# Nanobody binder to a Bacillales receiver domain: the mutations, trial by trial

The target is a response regulator receiver domain-containing protein from Bacillales.

Target sequence: MEKIKVMLVDDNRELLDLMEEYFEDQSDLEVVGKAYNGNECIDFLNETIPDVLVLDIIMPHMDGLAVLSKIKENSKTKSVQVIMLTAFGQEDVTKKAVDLGASYFILKVSVK

Starting nanobody: QVQLQESGGGLVQPGGSLRLSCAASGFTSSNYAVGWFRQAPGKEREFVAASRWSGGSTNYADSVKGRFTISTDNAKNTVYLQMNSLNSGDTAVYYCAAGAYVPSEREGFILFQYWGQGTQVTVSS

Folding the sequences together gives this model.
Amino acid sequence: MEKIKVMLVDDNRELLDLMEEYFEDQSDLEVVGKAYNGNECIDFLNETIPDVLVLDIIMPHMDGLAVLSKIKENSKTKSVQVIMLTAFGQEDVTKKAVDLGASYFILKVSVK
Amino acid sequence: QVQLQESGGGLVQPGGSLRLSCAASGFTSSNYAVGWFRQAPGKEREFVAASRWSGGSTNYADSVKGRFTISTDNAKNTVYLQMNSLNSGDTAVYYCAAGAYVPSEREGFILFQYWGQGTQVTVSS
Repeated sequence: MEKIKVMLVDDNRELLDLMEEYFEDQSDLEVVGKAYNGNECIDFLNETIPDVLVLDIIMPHMDGLAVLSKIKENSKTKSVQVIMLTAFGQEDVTKKAVDLGASYFILKVSVK
Repeated sequence: QVQLQESGGGLVQPGGSLRLSCAASGFTSSNYAVGWFRQAPGKEREFVAASRWSGGSTNYADSVKGRFTISTDNAKNTVYLQMNSLNSGDTAVYYCAAGAYVPSEREGFILFQYWGQGTQVTVSS
């Protein structure tokens, strides 16, 4: 059975390592790449097309909405299912992500 | 698969107490957190409380601090929300949620991916 190929994008390296562990515990998923900013994400997509992209909405330089827009405008990547990582207070950005074609959302909540 | 099912909602008078339960199953990784959210009619869903599944670190919204207590019983795979001194502002659908806890040097994160169906709490005056 072919596993679902997942790519993870967030500037928090510890978060991505734990998400990788979490997703690879799922027998039908495989993490095929990690990127720590939007530019690295786009560079990866030039070489490898995942089935699903988990994408942080707020990142420095090239944010998640810019990445999502680029993905959905490119015929090679527009079919990639994009799951956005969001936070409270980001409802306007979340609405824009839905309009741009995000498939699902995961709420990221900061705790001390 | 992670599954969450709330129970214990209902009608309660102001000043009263209510205990919500959430049956939680399917946790297969080491770093889980659990929490409660609520959504009043016409309002956005808001954070109420969160805890590490392993116990210890807890967080509360300012509006419930001192009145609500989140707890876990790992032996029963259950998350609780004890709600005391209820007022009309507490009327909402309450949701159990769970996800990965990500420790970080400056602050931790919880990725709430799994959600229950919700249970209605109504505080009538």

Every structure and every binding effect below was computed, not measured, and any of them may be mistaken. Residues are numbered sequentially along each chain, not by an antibody scheme.

## 1. Ile110 to serine

The first mutation put serine in place of Ile110, in the binder's CDR3, and it is expected to reduce affinity. Neither the parent (here, the starting design) nor the variant had a modelled pose clear enough to trust, so there are no contacts to compare. One possible reason is that serine is smaller and more polar than isoleucine, and so offers less greasy surface to a partner. The parent stayed as it was.

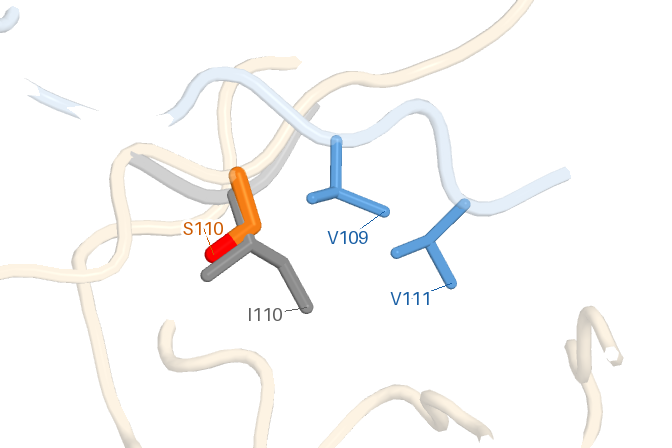
Close-up of serine in place of Ile110, with the old side chain in gray, the new one in orange and target residues Val109 and Val111 in blue. Throughout, dashed lines are the polar contacts of just the one model drawn; the text counts only contacts that most of the models share.

## 2. Tyr114 to lysine

Next came lysine in place of Tyr114, near the end of CDR3. Predicted binding was essentially unchanged, and the parent was kept. The swap trades an aromatic ring for a flexible, positively charged chain, which is a large chemical change. With no dependable pose on either side, the contacts can't say why it made so little difference.

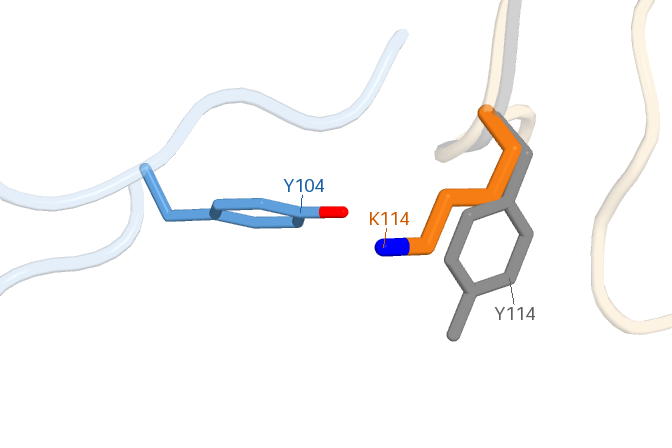
Close-up of lysine in place of Tyr114, with the old binder laid onto the new pose and target residue Tyr104 drawn.

## 3. Gly108 to arginine

This trial placed arginine at Gly108, in the middle of CDR3. The mutation is predicted to be advantageous, and the design carrying Arg108 became the new parent. It also came with a usable pose: Arg108 paired backbone to backbone with the target's Val111 through a hydrogen bond, and its side chain lay against the same valine. Glycine has no side chain to make that second contact, which may be part of the benefit. Since the old parent had no reliable pose, the comparison can't go further.

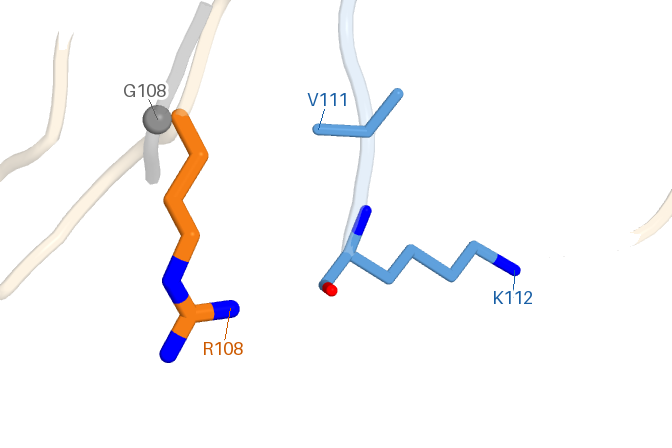
Close-up of arginine in place of Gly108, with the old binder laid onto the new pose and target residues Val111 and Lys112 drawn.

## 4. Asn31 to glycine

Glycine in place of Asn31, in CDR1, was predicted to be tolerated, with no real change in binding. The parent, with its asparagine, was retained. Asn31 had made only a marginal contact with the target's Tyr22, and glycine made no lasting one. Elsewhere, the backbone of the binder's Glu105 gained a hydrogen bond to Glu14, and the binder's Glu107 no longer sat near that same negative charge. A side chain that contributes little can probably be removed at little cost.

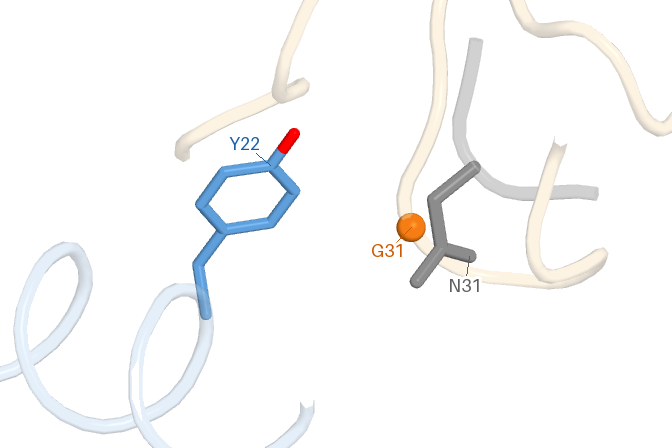
Close-up of glycine in place of Asn31, with target residue Tyr22 drawn.

## 5. Arg108, Phe109 and Phe112 to glutamine

Three CDR3 residues changed together: glutamine in place of Arg108, Phe109 and Phe112. Predicted binding was reduced, and the parent kept all three original residues. In the parent, Arg108 held Val111, Phe109 lay against Leu15, Lys108 and Ser110 of the target, and Phe112 covered Val109 while its backbone bonded to that of Leu107. The variant had no trustworthy pose in which to find replacements. Losing two aromatic rings to polar side chains is a plausible cause, but the trial can't divide the blame among the three.

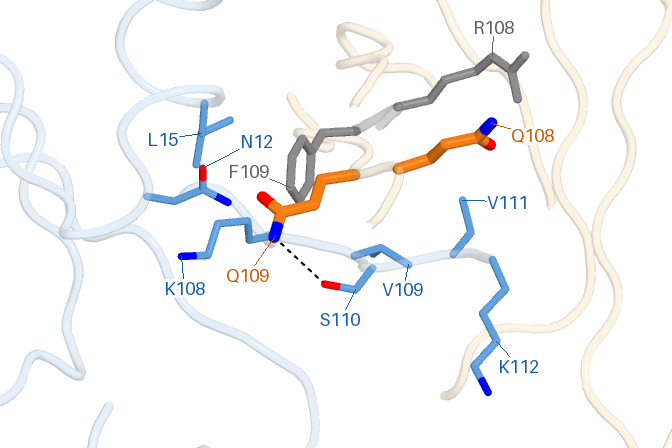
Close-up of glutamine in place of Arg108 and Phe109, with target residues Asn12, Leu15, Lys108, Val109, Ser110, Val111 and Lys112 drawn.

## 6. Asn59 to tryptophan

In CDR2, tryptophan in place of Asn59 is expected to enhance affinity, and Trp59 joined Arg108 in the new parent. Asn59 had already rested on the target's Val111. Tryptophan kept that contact, extended it to Lys112, and added a hydrogen bond from its side chain to the backbone of Lys112. Its much larger aromatic surface probably explains the wider coverage.

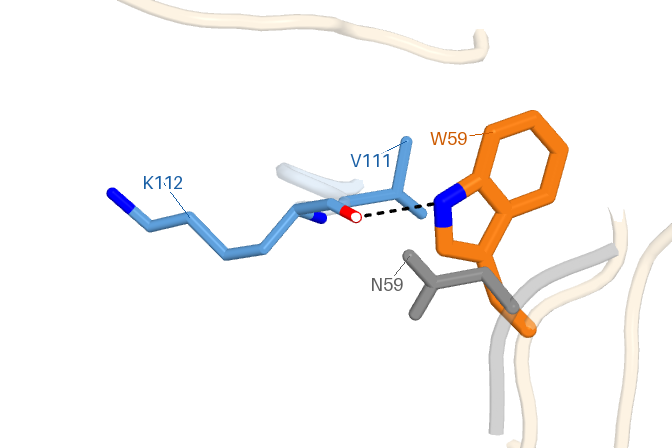
Close-up of tryptophan in place of Asn59, with target residues Val111 and Lys112 drawn.

## 7. Ile110 to glutamate, Leu111 to serine

Two neighbors in CDR3 were altered at once, with glutamate in place of Ile110 and serine in place of Leu111. The modelled interface deteriorated badly, so neither was carried forward. Ile110 had been packed against Val111, with its backbone bonded to that of Val109, and Leu111 had covered Met19 and Lys108. The variant gave no dependable pose. Both changes put polar groups where greasy ones had been, one of them charged, which likely suits this surface poorly. Their separate shares are unknown.

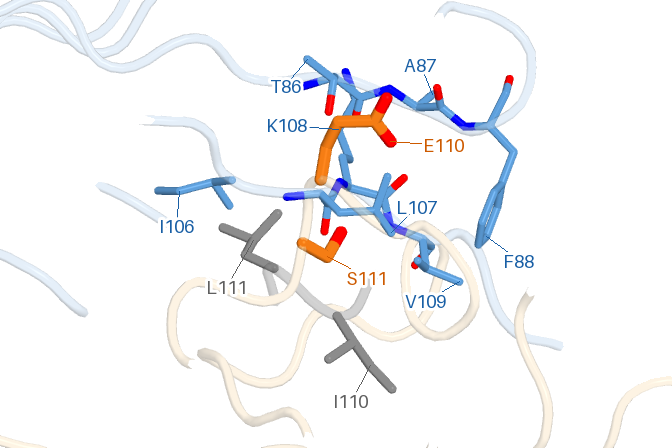
Close-up of glutamate in place of Ile110 and serine in place of Leu111, with the variant laid onto the earlier design's pose and target residues Thr86, Ala87, Phe88, Ile106, Leu107, Lys108 and Val109 drawn.

## 8. Tyr114 to alanine

Alanine in place of Tyr114 left predicted binding about where it was, and the parent was not replaced. Neither side chain made a lasting contact with the target, which fits the small effect. Around it, Arg108 picked up a contact with the target's Lys112, while Gln113 lost one with Ile106.

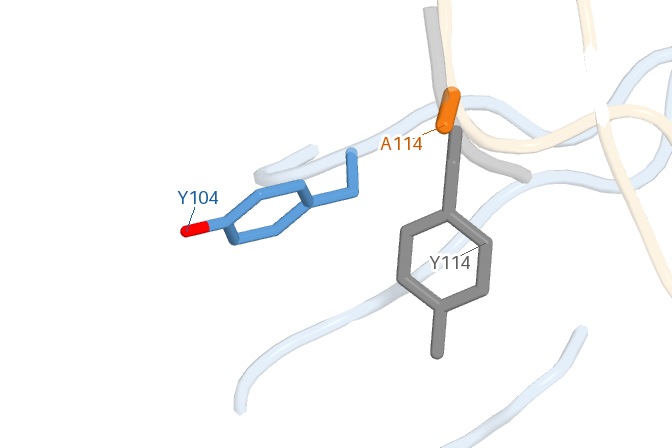
Close-up of alanine in place of Tyr114, with target residue Tyr104 drawn.

## 9. Tyr101 to phenylalanine, Leu111 to isoleucine

This pair of CDR3 mutations, phenylalanine in place of Tyr101 and isoleucine in place of Leu111, is predicted to be severely damaging. The parent kept Tyr101 and Leu111. Tyr101 had no steady contact to lose, whereas Leu111 lay against Met19 and Lys108. The variant's pose was too uncertain to read. Isoleucine is as greasy as leucine but shaped differently, so fit may matter here as well as polarity. Because the two changes came together, that remains a guess.

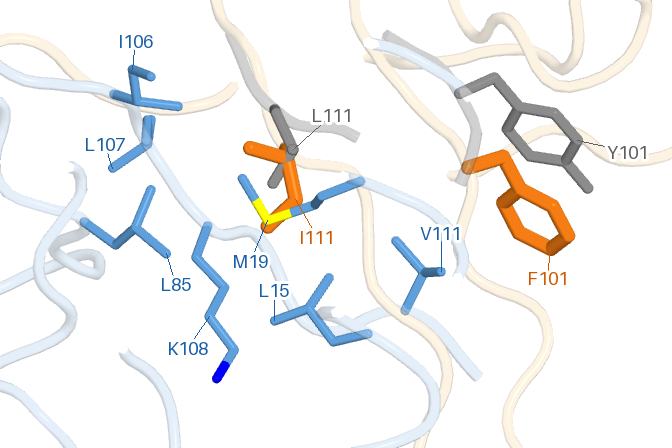
Close-up of phenylalanine in place of Tyr101 and isoleucine in place of Leu111, with target residues Leu15, Met19, Leu85, Ile106, Leu107, Lys108 and Val111 drawn.

## 10. Val102 to phenylalanine, Phe109 to tyrosine

Phenylalanine in place of Val102 was paired with tyrosine in place of Phe109, both in CDR3. Predicted binding improved, and both residues passed into the new parent. Val102 had touched Leu15 and Leu18 on the target's helix, and Phe102 reached Met19 and Tyr22 as well. Tyr109 kept the contacts of Phe109 with Leu15, Lys108 and Ser110 and added a hydrogen bond to Asn12. Gln113 lost its contact with Ile106. The larger ring at 102 probably helped by covering more of the greasy helix, though the trial doesn't separate it from Tyr109.

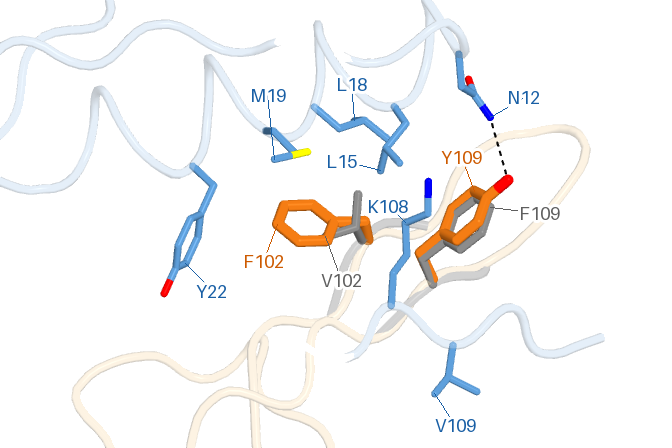
Close-up of phenylalanine in place of Val102 and tyrosine in place of Phe109, with target residues Asn12, Leu15, Leu18, Met19, Tyr22, Lys108 and Val109 drawn.

## 11. Ser57 to alanine

With alanine in place of Ser57, in CDR2, predicted binding was unchanged, and the parent kept its serine. Neither residue had a steady contact with the target, so a small effect is unsurprising. The one difference listed was away from the mutation, where Gln113 again lay against Ile106.

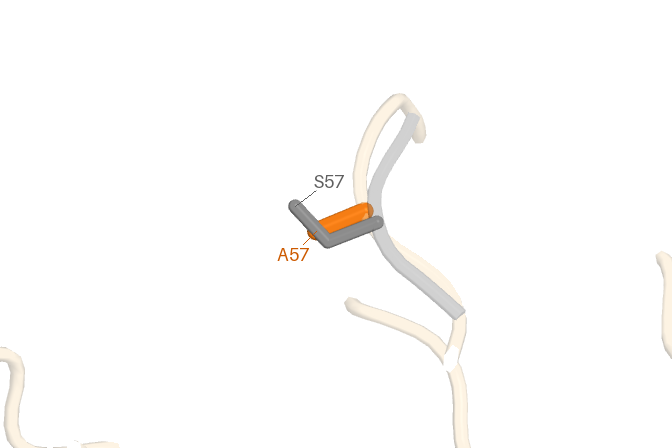
Close-up of alanine in place of Ser57, with no target residue close enough to be drawn.

## 12. Ile110 to threonine

Threonine in place of Ile110 is expected to reduce affinity sharply, and the parent was left alone. The backbone hydrogen bond with Val109 survived, but the side chain's packing on Val111 did not. Nearby, Trp59 also lost its packing on Lys112. Threonine is smaller and more polar than isoleucine, which suggests that the backbone bond alone is not enough and that a greasy side chain is needed here.

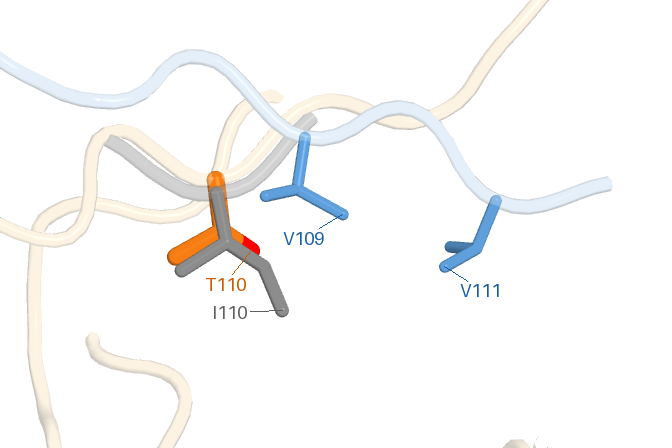
Close-up of threonine in place of Ile110, with target residues Val109 and Val111 drawn.

## 13. Glu105 to aspartate

Aspartate in place of Glu105, in CDR3, was predicted to be tolerated, with binding much the same. Glu105 stayed in the parent. Both residues lay against the target's Glu14, with two negative charges close together. The shorter aspartate lost the backbone hydrogen bond to Glu14, while Gln113 gained a contact with Ile106. The charge was the same in both versions, which may be why so little changed.

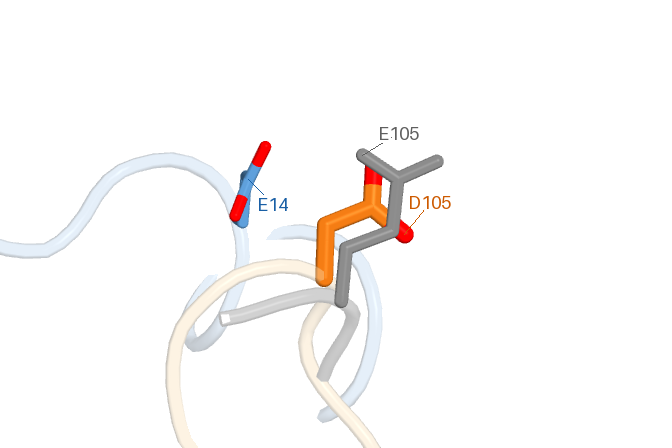
Close-up of aspartate in place of Glu105, with target residue Glu14 drawn.

## 14. Arg106 to proline

Proline in place of Arg106, also in CDR3, improved the modelled interface, and Pro106 entered the new parent. Arg106 had only grazed Glu14, and proline made no steady contact at all. The gains were in other binder residues: Tyr32 formed a hydrogen bond to the target's Tyr22, Pro103 met Leu18, and Ser104 met Leu15. Those contacts may account for the improvement, but they don't show how the proline brought them about.

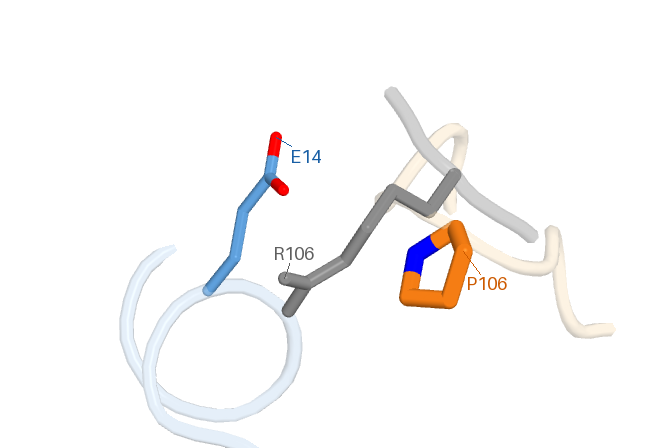
Close-up of proline in place of Arg106, with target residue Glu14 drawn.

## 15. Arg108 to phenylalanine

When phenylalanine took the place of Arg108, predicted binding was reduced, and the arginine was kept. Position 108 itself looked the same, with the backbone bond to Val111 and the packing on it both intact. Tyr109 even gained a hydrogen bond to Asn12. Against that, Pro103 lost Leu18, the backbone of Glu105 lost its bond to Glu14, and Ile110 lost its packing on Val111. The bulky ring may fit less well among its neighbors, though this is only an inference.

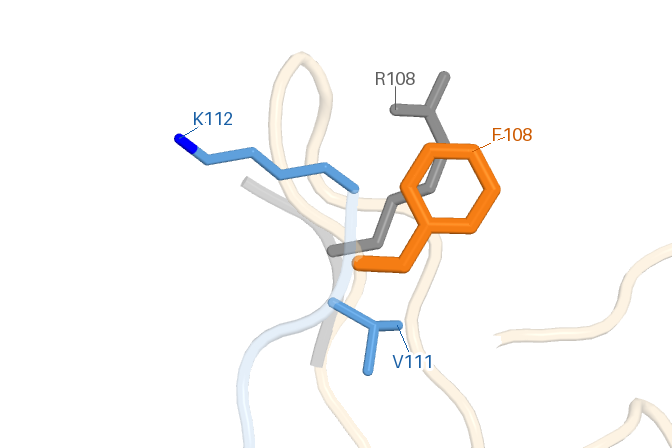
Close-up of phenylalanine in place of Arg108, with target residues Val111 and Lys112 drawn.

## 16. Ser104 to alanine, Arg108 to lysine

Alanine in place of Ser104 and lysine in place of Arg108 were tried together, and predicted binding hardly moved. The parent kept both of its own residues. Ala104 lay against Glu14 and Leu15 just as Ser104 had, and Lys108 repeated both of arginine's contacts with Val111. Both swaps were conservative, one small residue for another and one positive charge for another, which fits the result.

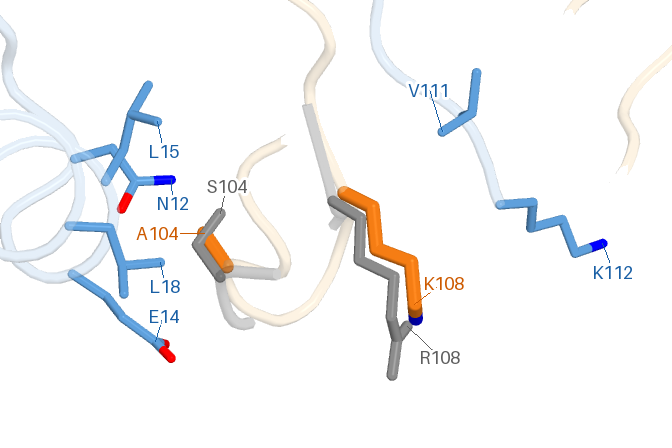
Close-up of alanine in place of Ser104 and lysine in place of Arg108, with target residues Asn12, Glu14, Leu15, Leu18, Val111 and Lys112 drawn.

## 17. Ser104 to threonine, Arg108 to glycine, Phe112 to tyrosine

Three CDR3 mutations came together: threonine in place of Ser104, glycine in place of Arg108 and tyrosine in place of Phe112. The combination is expected to enhance affinity, and all three were adopted. Thr104 and Tyr112 kept the contacts of the residues they replaced. Gly108 kept the backbone bond to Val111 but gave up the side-chain packing. Beside it, Glu107 exchanged a hydrogen bond to Ser110 for packing on Ser110 and Lys112. Removing arginine's positive charge may have let the negative Glu107 settle near the positive Lys112, but no single mutation can be credited.

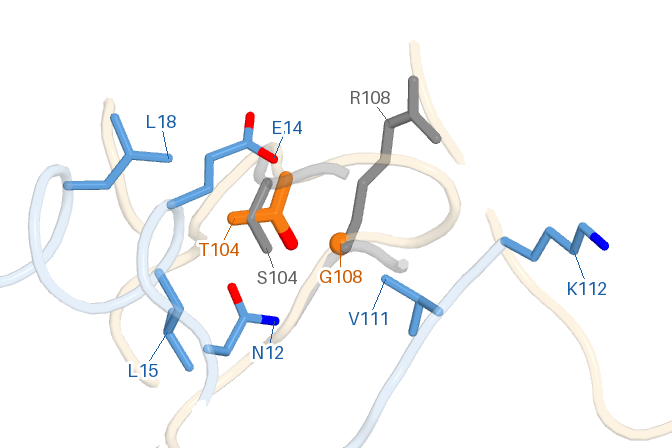
Close-up of threonine in place of Ser104 and glycine in place of Arg108, with target residues Asn12, Glu14, Leu15, Leu18, Val111 and Lys112 drawn.

## The best design

The design from this last trial is the best overall. Its predicted binding is far better than that of the starting nanobody, and its modelled interface is a confident one.

Final nanobody: QVQLQESGGGLVQPGGSLRLSCAASGFTSSNYAVGWFRQAPGKEREFVAASRWSGGSTWYADSVKGRFTISTDNAKNTVYLQMNSLNSGDTAVYYCAAGAYFPTEPEGYILYQYWGQGTQVTVSS

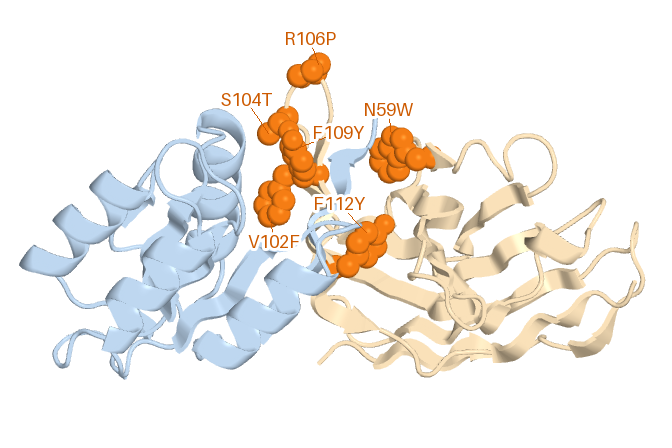
The whole final complex, with the target in pale blue, the binder in pale orange and the side chains that differ from the start as orange spheres.

## What this target wants from a binder

The predictions favor a CDR3 that runs along the target's strand from Ile106 to Val111 and also covers the greasy face of its helix, at Leu15, Leu18, Met19 and Tyr22.

Position 110 gives the clearest lesson. It favors isoleucine: serine and threonine were each predicted to be worse on their own, and glutamate failed as part of a pair. Leucine at 111 also looks worth keeping, although both of its replacements were tested alongside another mutation.

Large aromatic residues are favored at 59, where tryptophan helped by itself, and probably at 102, 109 and 112, where the evidence comes from combinations. Tyrosine was acceptable at 109 and 112, while glutamine at both, together with 108, was not.

Position 108 depends on its surroundings. Arginine beat glycine early on, yet glycine returned in a winning combination. The backbone bond to Val111 was present with arginine, lysine, phenylalanine and glycine alike, so the side chain is negotiable, though phenylalanine is best avoided. Proline is favored at 106, and a small residue is enough at 104.

Positions 31, 57 and 114 appear free to vary, at least for the changes tried. At 105, glutamate and aspartate were equivalent, but both put a negative charge near Glu14, and a neutral residue there remains untested.